# Mutational analysis of a minibinder directed at a VapC family toxin

The target is a VapC family toxin of a type II toxin-antitoxin system from Aurantimonadaceae, possibly a single domain of it: MSECVLDASALLALIFDEPGRDRVARTLPGAMISTINLAEVATRLFDVGIPAETVSQIFTELQLSIVPFDADQAMTAASYREPTRSAGLSLGDRACLAVARHLGVPVLMADRAWSDLAGPLALEIVLIRGV

The starting design is a 72-residue minibinder: MRRRPSRRDRRREERREARQVLSILQRMRRVLYRLLAELLSSGNPDERVVAVVIKMLRSIERQIERARAELQ

Predicted structure:
Amino acid sequence: MSECVLDASALLALIFDEPGRDRVARTLPGAMISTINLAEVATRLFDVGIPAETVSQIFTELQLSIVPFDADQAMTAASYREPTRSAGLSLGDRACLAVARHLGVPVLMADRAWSDLAGPLALEIVLIRGV
Amino acid sequence: MRRRPSRRDRRREERREARQVLSILQRMRRVLYRLLAELLSSGNPDERVVAVVIKMLRSIERQIERARAELQ
Repeated sequence: MSECVLDASALLALIFDEPGRDRVARTLPGAMISTINLAEVATRLFDVGIPAETVSQIFTELQLSIVPFDADQAMTAASYREPTRSAGLSLGDRACLAVARHLGVPVLMADRAWSDLAGPLALEIVLIRGV
Repeated sequence: MRRRPSRRDRRREERREARQVLSILQRMRRVLYRLLAELLSSGNPDERVVAVVIKMLRSIERQIERARAELQ
């Protein structure tokens, strides 16, 4: 059973050898990702020159549970705009939170600025990097 | 009454998770090695892409070693 939703930066930390990679690696069995955040990760891999065939193979071999982004999640993500305005969350960030809310699972994220949002949004947020 | 896993149960689950992680990472390593081989066999490999793939492989190798250590 899947246990957490990854934001794009968490998955990229594993892929690009950044701080927090160890925590992300331990969550790979059953890790989940929204199709929105998957597109963000794919875009970053394309930007650094990884061919599309290889990007697809990476996602297949990571065995991620890919969560289609639907209209109910879109409305939730939109509703998160105002409460998260000062933290500067992108649409992709808010999509990740919406998926986690709808599935009732924690978010695994890299950016400490999100941690203060857990209470207001009734979410469990796990940081991949310590201070 | 609360049903907490025993110490032995937690160890078994940890080893199961480590084996799953190892399997995933080994398959990903094979994908990356294949790409690296293709890049290096071209007549004019893009050095920036090669460097990125090596960085990705370093991450994967580190995590493979961690998973193996947990299984010993």

The site combines hydrophobic target residues, including Leu14, Ile15, Leu28, Ile50 and Leu62, with charged ones such as Asp17, Arg21, Asp22 and Glu61. The binder's first helix runs from target Pro29 past Glu61 to Pro51, while its second extends from target Val48 past Asp17 to Asp22.

All structures and binding outcomes here are computational estimates, and none has been measured. Mutations are always in the binder, and each design is built on and compared with the working design, the best obtained up to that point.

## 1. p.Ile60Met

Binder Ile60, in the second helix, has no stable contact with the target. Were the binder to take on p.Ile60Met, the predicted result would be a large improvement in binding, and this becomes the working design. Met60 rests against target Leu14, probably because its longer, flexible side chain reaches hydrophobic surface that isoleucine cannot. Binder Glu17 also gains a hydrogen bond to the backbone of target Met1.

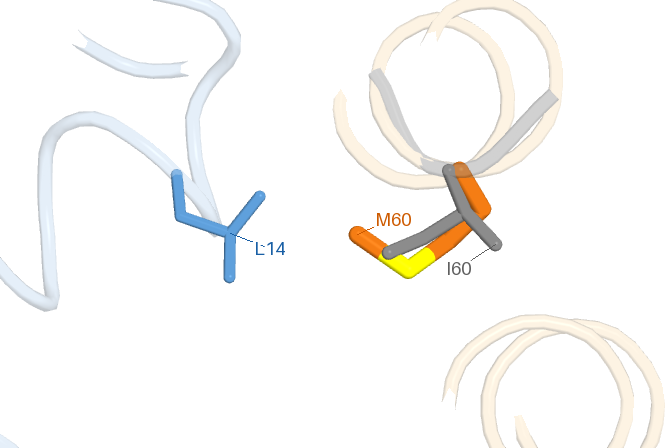
Close-up of p.Ile60Met beside target Leu14, with the old side chain in gray, the new one in orange and target residues in blue. Each close-up shows one of several predicted models, with close polar atoms joined by dashes; some don't hold up in repeat predictions, and the text doesn't count them.

## 2. p.Met28Leu + p.Val31Ala + p.Ser59Asn

Binder Met28 lies against target Ile58, Glu61 and Leu62, and binder Val31 against target Gln57. Binder Ser59 contacts target Asp17 and hydrogen-bonds to the Leu14 backbone. Should these mutations be adopted, the target is expected to be held far more weakly. Asn59 preserves the serine's contacts, but Leu28 retains only target Ile58, Ala31 hardly reaches the surface, and binder Met60 leaves target Leu14. Thinner packing may be responsible, although no single mutation can be blamed.

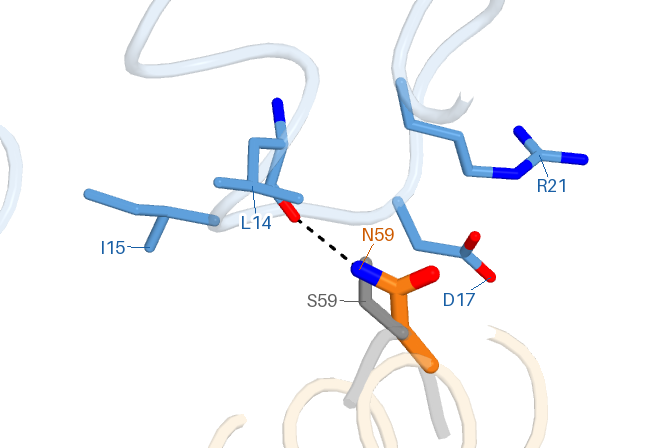
p.Ser59Asn with target Leu14, Ile15, Asp17 and Arg21.

## 3. p.Glu17Val

Binder Glu17, in the first helix, touches target Met1 and hydrogen-bonds to its backbone. Variant p.Glu17Val behaves in the model as a weaker binder. Val17 contacts target Pro29 instead, which apparently does not compensate for the lost polar interaction.

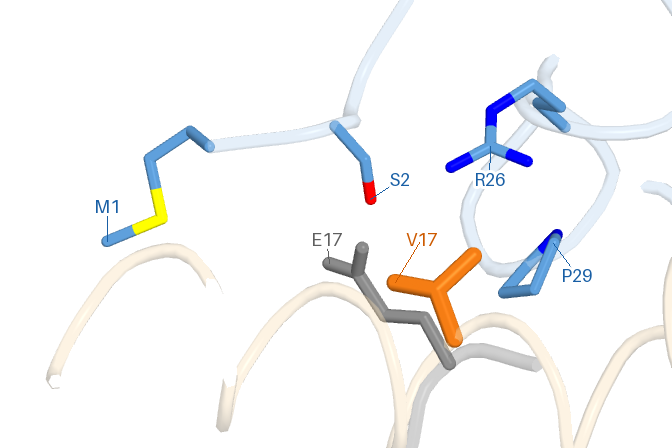
p.Glu17Val with target Met1, Ser2, Arg26 and Pro29.

## 4. p.Arg27Met

Binder Arg27 lies along target Glu61 and forms a salt bridge with it. The predicted effect of p.Arg27Met is to reduce binding sharply. The model cannot place this variant reliably, so its contacts are unknown. Methionine is long but uncharged, which suggests that the charge pairing helps to position the first helix.

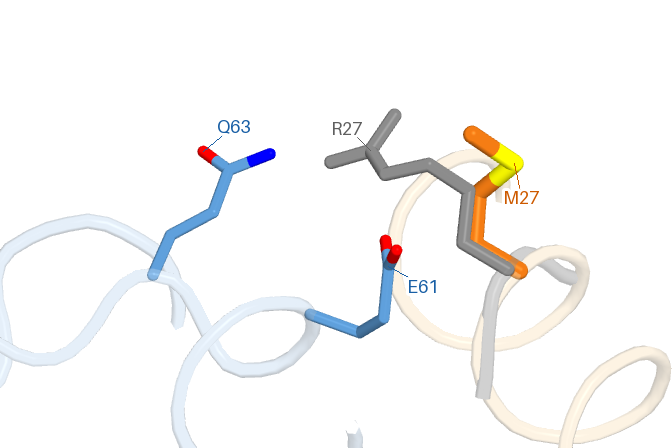
p.Arg27Met with target Glu61 and Gln63.

## 5. p.Ile24Met

Binder Ile24 sits among target Leu28, Leu62 and Gln63. With p.Ile24Met, the computed result is essentially no change in binding, and isoleucine is retained. Met24 keeps target Leu28 and Gln63 but loses Leu62, so this patch seems to tolerate some variation in hydrophobic shape.

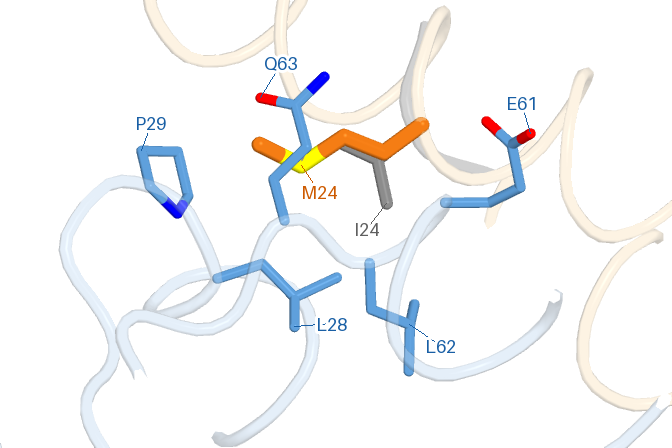
p.Ile24Met with target Leu28, Pro29, Glu61, Leu62 and Gln63.

## 6. p.Glu17Lys + p.Leu32Lys + p.Gln63Ser

Binder Glu17 engages target Met1, and binder Leu32 grazes target Ile58. Binder Gln63 contacts target Ala25 and hydrogen-bonds to Asp22. Should all three mutations be made, the target is predicted to be held much more weakly. No dependable binding mode emerges. Reversing the charge at position 17 and placing lysine near hydrophobic surface are both plausible causes, but their effects cannot be separated.

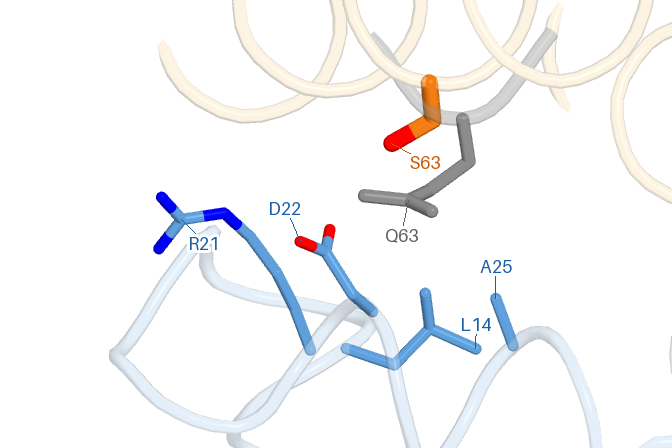
p.Gln63Ser, with the variant superposed on the earlier design's pose, beside target Leu14, Arg21, Asp22 and Ala25.

## 7. p.Gln63Ala

Here the second-helix Gln63, with its contacts to target Asp22 and Ala25, is mutated alone. Variant p.Gln63Ala is modelled as an improved binder and becomes the working design. Ala63 touches target Arg21, binder Val21 reaches target Arg26, and binder Ser59 adds a hydrogen bond to the backbone of target Asp17. In this background, the smaller side chain may let the helix settle more favorably.

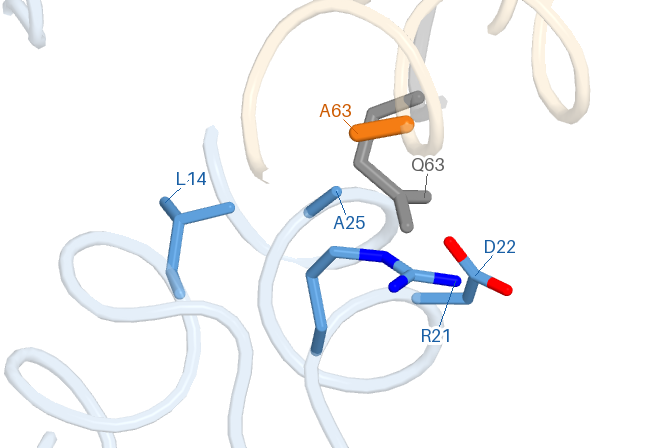
p.Gln63Ala with target Leu14, Arg21, Asp22 and Ala25.

## 8. p.Arg62Glu

Binder Arg62 forms a salt bridge with target Asp17 while lying against the similarly charged target Arg21. What p.Arg62Glu does to predicted binding is reduce it greatly. Glu62 still touches target Arg21, but the salt bridge disappears and binder Ala63 loses its contact. Repulsion between the new carboxylate and target Asp17 is a likely cause.

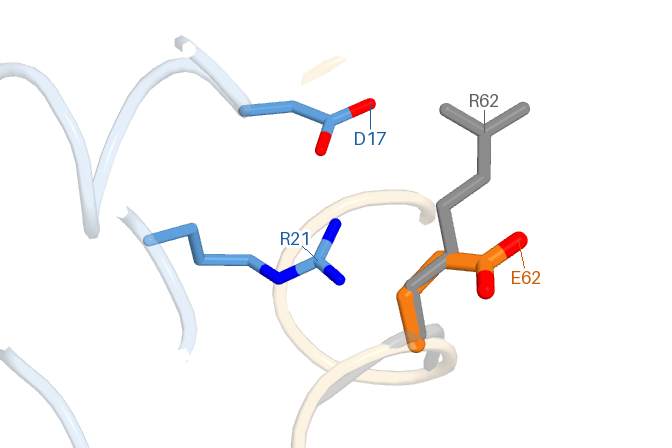
p.Arg62Glu with target Asp17 and Arg21.

## 9. p.Met28Asn

Binder Met28 covers target Ile58, Glu61 and Leu62. Were the binder to take on p.Met28Asn, a large loss of binding would be expected. The binder adopts a different orientation, with Asn28 against target Pro51. A short polar amide is probably a poor match for the largely hydrophobic surface that methionine occupies.

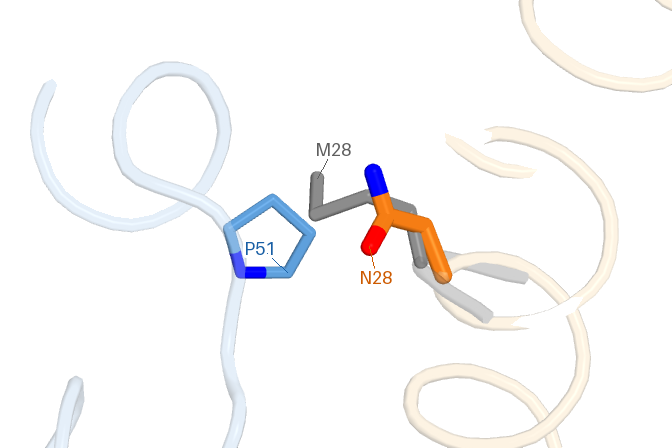
p.Met28Asn beside target Pro51, with the old binder superposed on the new pose.

## 10. p.Arg62Gln

Binder Arg62, which pairs with target Asp17 and touches Arg21, is now given a neutral replacement. Should p.Arg62Gln be adopted, the target is predicted to be held about equally tightly, so arginine stays. Gln62 contacts only target Arg21. The salt bridge thus appears dispensable, perhaps because repulsion from Arg21 disappears with it, and the glutamate penalty more likely reflects the added negative charge.

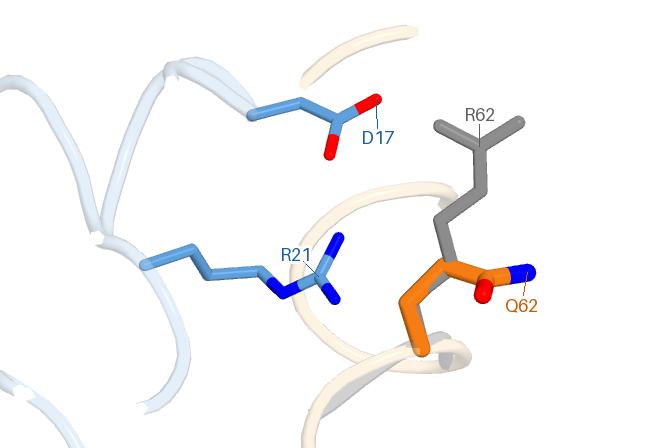
p.Arg62Gln with target Asp17 and Arg21.

## 11. p.Gln20Glu + p.Val49Thr + p.Lys55Arg

Binder Gln20 touches target Pro29, binder Val49 touches target Gly49, and binder Lys55 only brushes target Phe16 and Asp17. This variant is computed to bind about as well as the working design and is not carried forward. Glu20 keeps its contact, while Thr49 and Arg55 hydrogen-bond to the backbones of target Val48 and Phe16, respectively. Binder Met56 loses target Ile50, so gains and losses may cancel.

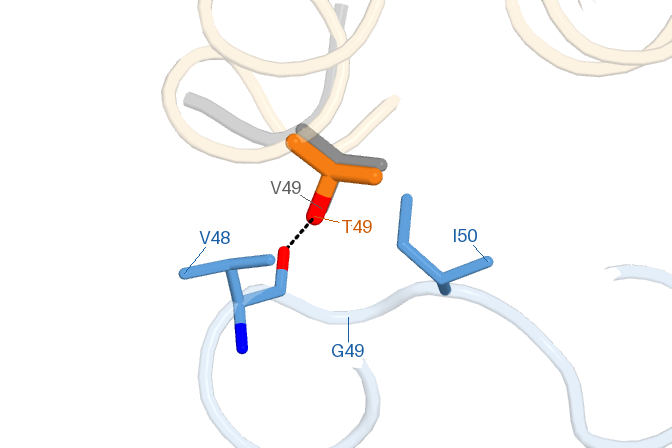
p.Val49Thr with target Val48, Gly49 and Ile50.

## 12. p.Met56Val

Binder Met56, in the second helix, spans target Ile15, Phe16 and Ile50. The modelled effect of p.Met56Val is a steep reduction in binding. Val56 keeps target Ile15 and Phe16 but not Ile50, which binder Leu35 also loses. A short, branched side chain seems unable to bridge this hydrophobic patch.

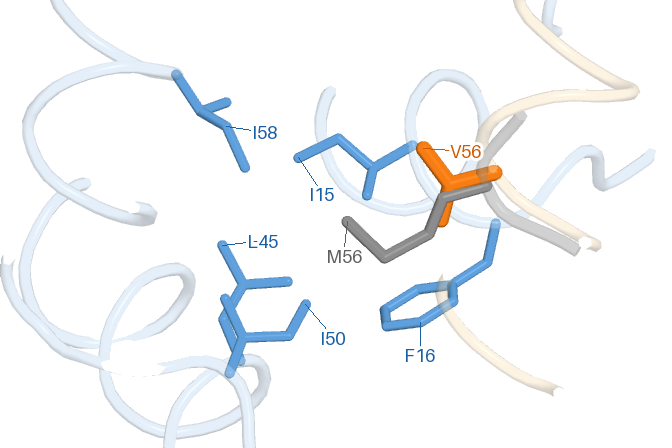
p.Met56Val with target Ile15, Phe16, Leu45, Ile50 and Ile58.

## 13. p.Ala18Leu + p.Met28Val + p.Lys55Arg

Binder Ala18 has no persistent contact, binder Met28 covers target Ile58, Glu61 and Leu62, and binder Lys55 skims target Phe16 and Asp17. Were the binder to take on these mutations, the predicted result would be improved binding, and all three enter the working design.

Leu18 lies against target Arg26, which gains a salt bridge with binder Glu14. Val28 retains target Glu61 and Leu62, unlike the leucine in design 2, and Arg55 contacts target Phe16 and hydrogen-bonds to its backbone. The engagement of Arg26 may explain the gain, but no mutation is isolated.

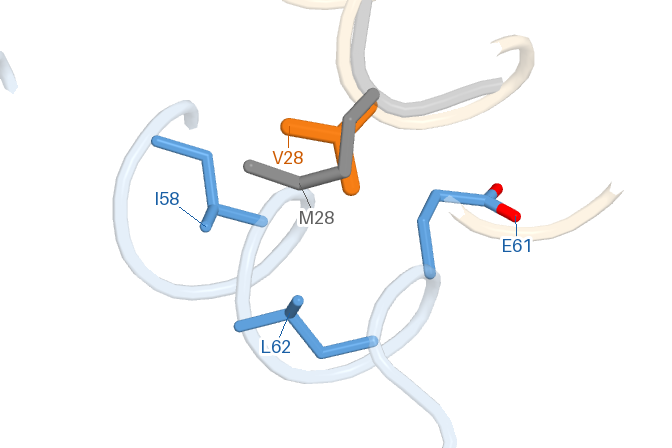
p.Met28Val with target Ile58, Glu61 and Leu62.

## 14. p.Ala63Gln

This mutation restores glutamine where binder Ala63 touches target Arg21. Should p.Ala63Gln be adopted, the target is expected to be held about as tightly, and alanine is kept. Gln63 recovers its contacts with target Asp22 and Ala25, while binder Ser59 loses its hydrogen bond to target Asp17. The earlier advantage of alanine therefore seems to depend on the surrounding sequence.

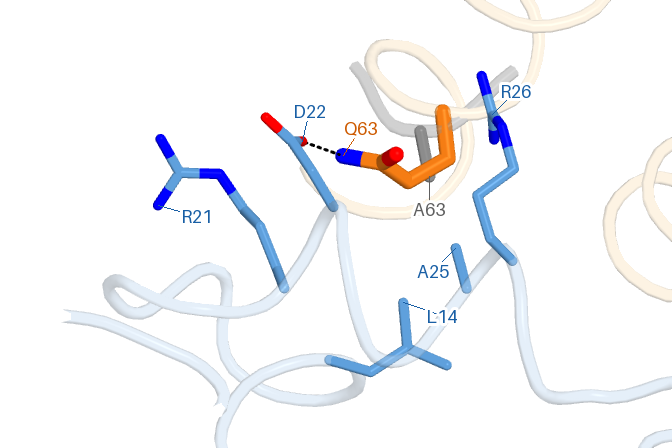
p.Ala63Gln with target Leu14, Arg21, Asp22, Ala25 and Arg26.

## 15. p.Leu25Gln + p.Met56Tyr + p.Glu70Arg

Binder Leu25 lightly touches target Leu14, Ala25 and Leu28, binder Met56 spans target Ile15, Phe16 and Ile50, and binder Glu70 forms a salt bridge with target Arg26. In the model, this variant behaves as a severely compromised binder. Gln25 only grazes target Arg21, Tyr56 loses target Ile15, and Arg70 finds no stable partner. Binder Glu14 and Leu18 also leave target Arg26. Charge repulsion and poorer hydrophobic fit could both contribute.

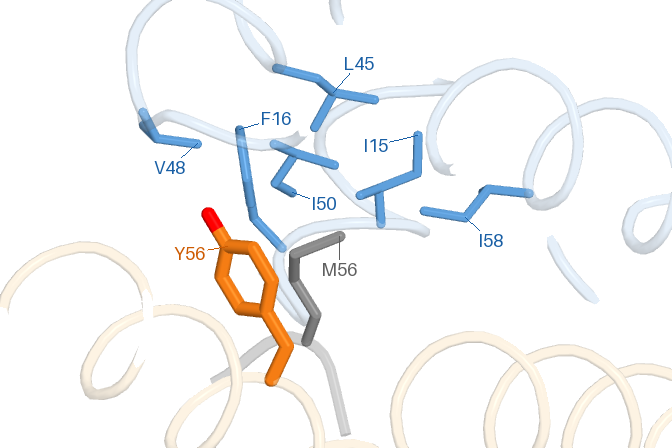
p.Met56Tyr with target Ile15, Phe16, Leu45, Val48, Ile50 and Ile58.

## 16. p.Leu18Tyr

Binder Leu18 rests on target Arg26. What p.Leu18Tyr does to computed binding is essentially nothing, and leucine remains. Tyr18 keeps the contact and adds a hydrogen bond. Target Arg26 now pairs with binder Glu17 instead of Glu14 and Glu70, suggesting an even exchange of interactions.

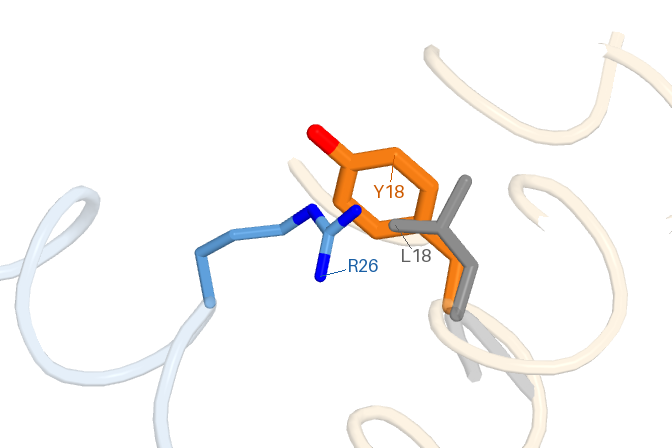
p.Leu18Tyr with target Arg26.

## 17. p.Val21Tyr

Binder Val21, in the first helix, fits against target Ala25 and Pro29. With p.Val21Tyr, the predicted result is a large loss of binding. Tyr21 touches only target Ala25, binder Glu14 and Leu18 lose target Arg26, and binder Met56 loses target Ile50. The ring is probably too bulky for this space and disturbs packing further along the interface.

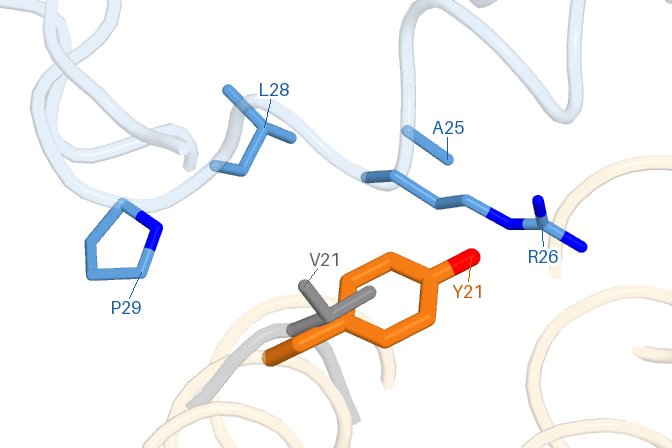
p.Val21Tyr with target Ala25, Arg26, Leu28 and Pro29.

## 18. p.Val49Leu + p.Met56Leu + p.Ser59Glu

Binder Val49 touches target Gly49, binder Met56 spans target Ile15, Phe16 and Ile50, and binder Ser59 hydrogen-bonds to the backbones of target Leu14 and Asp17. Should these mutations be adopted, the target is predicted to be held far more weakly. Leu49 adds target Ile50, but Leu56 retains only target Phe16. Glu59 loses the hydrogen bonds and places an acid against target Asp17. Either of the latter mutations could account for the decline.

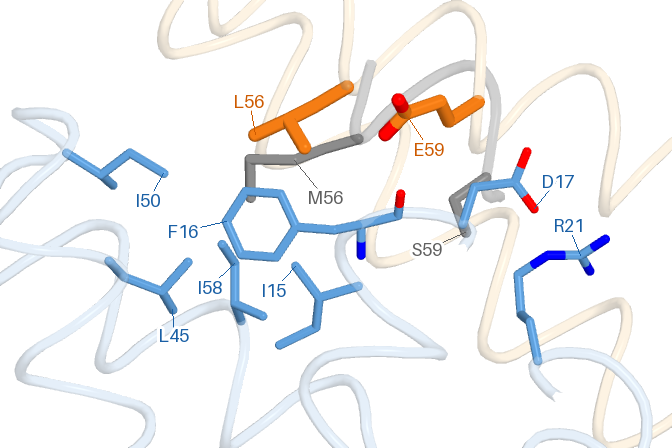
p.Ser59Glu + p.Met56Leu with target Ile15, Phe16, Asp17, Arg21, Leu45, Ile50 and Ile58.

## The final design and what the target favors

The best design overall is design 13, carrying p.Ala18Leu + p.Met28Val + p.Lys55Arg + p.Ile60Met + p.Gln63Ala. Its interface is modelled with confidence, and it is predicted to bind far better than the starting design.

Its sequence is: MRRRPSRRDRRREERRELRQVLSILQRVRRVLYRLLAELLSSGNPDERVVAVVIRMLRSMERAIERARAELQ

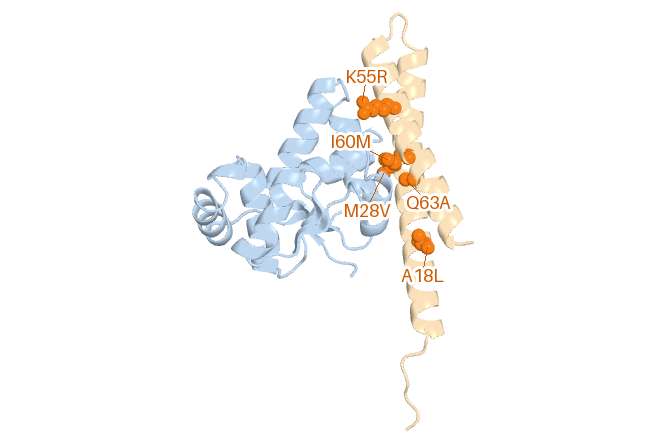
The whole final complex, with the target in pale blue, the binder in pale orange and side chains that differ from the start as orange spheres.

On the binder's second helix, the predictions favor long, flexible hydrophobic side chains: Met60 against target Leu14, and Met56 across target Ile15, Phe16 and Ile50. Every design replacing Met56 fares much worse, although only valine is tested alone. Binder Ser59 supplies hydrogen bonds to the target backbone, as does Arg55, whose separate benefit is unproven. Binder position 62 accepts arginine or glutamine, and position 63 alanine or, in the final background, glutamine.

On the first helix, the predictions favor Arg27 opposite target Glu61, a compact Val21 beside target Ala25 and Pro29, and glutamate over valine at position 17. Binder positions 24 and 28 suit hydrophobic residues near target Leu28 and Leu62, respectively. Target Arg26 is well accommodated by leucine or tyrosine at binder position 18, with glutamates nearby.

The predictions argue against a short polar residue at binder position 28, a bulky ring at 21, loss of the positive charge at 27, a shortened side chain at 56 and an acid at 62. An acid at 59 and a base at 70 are also suspect, although each appears only alongside other mutations.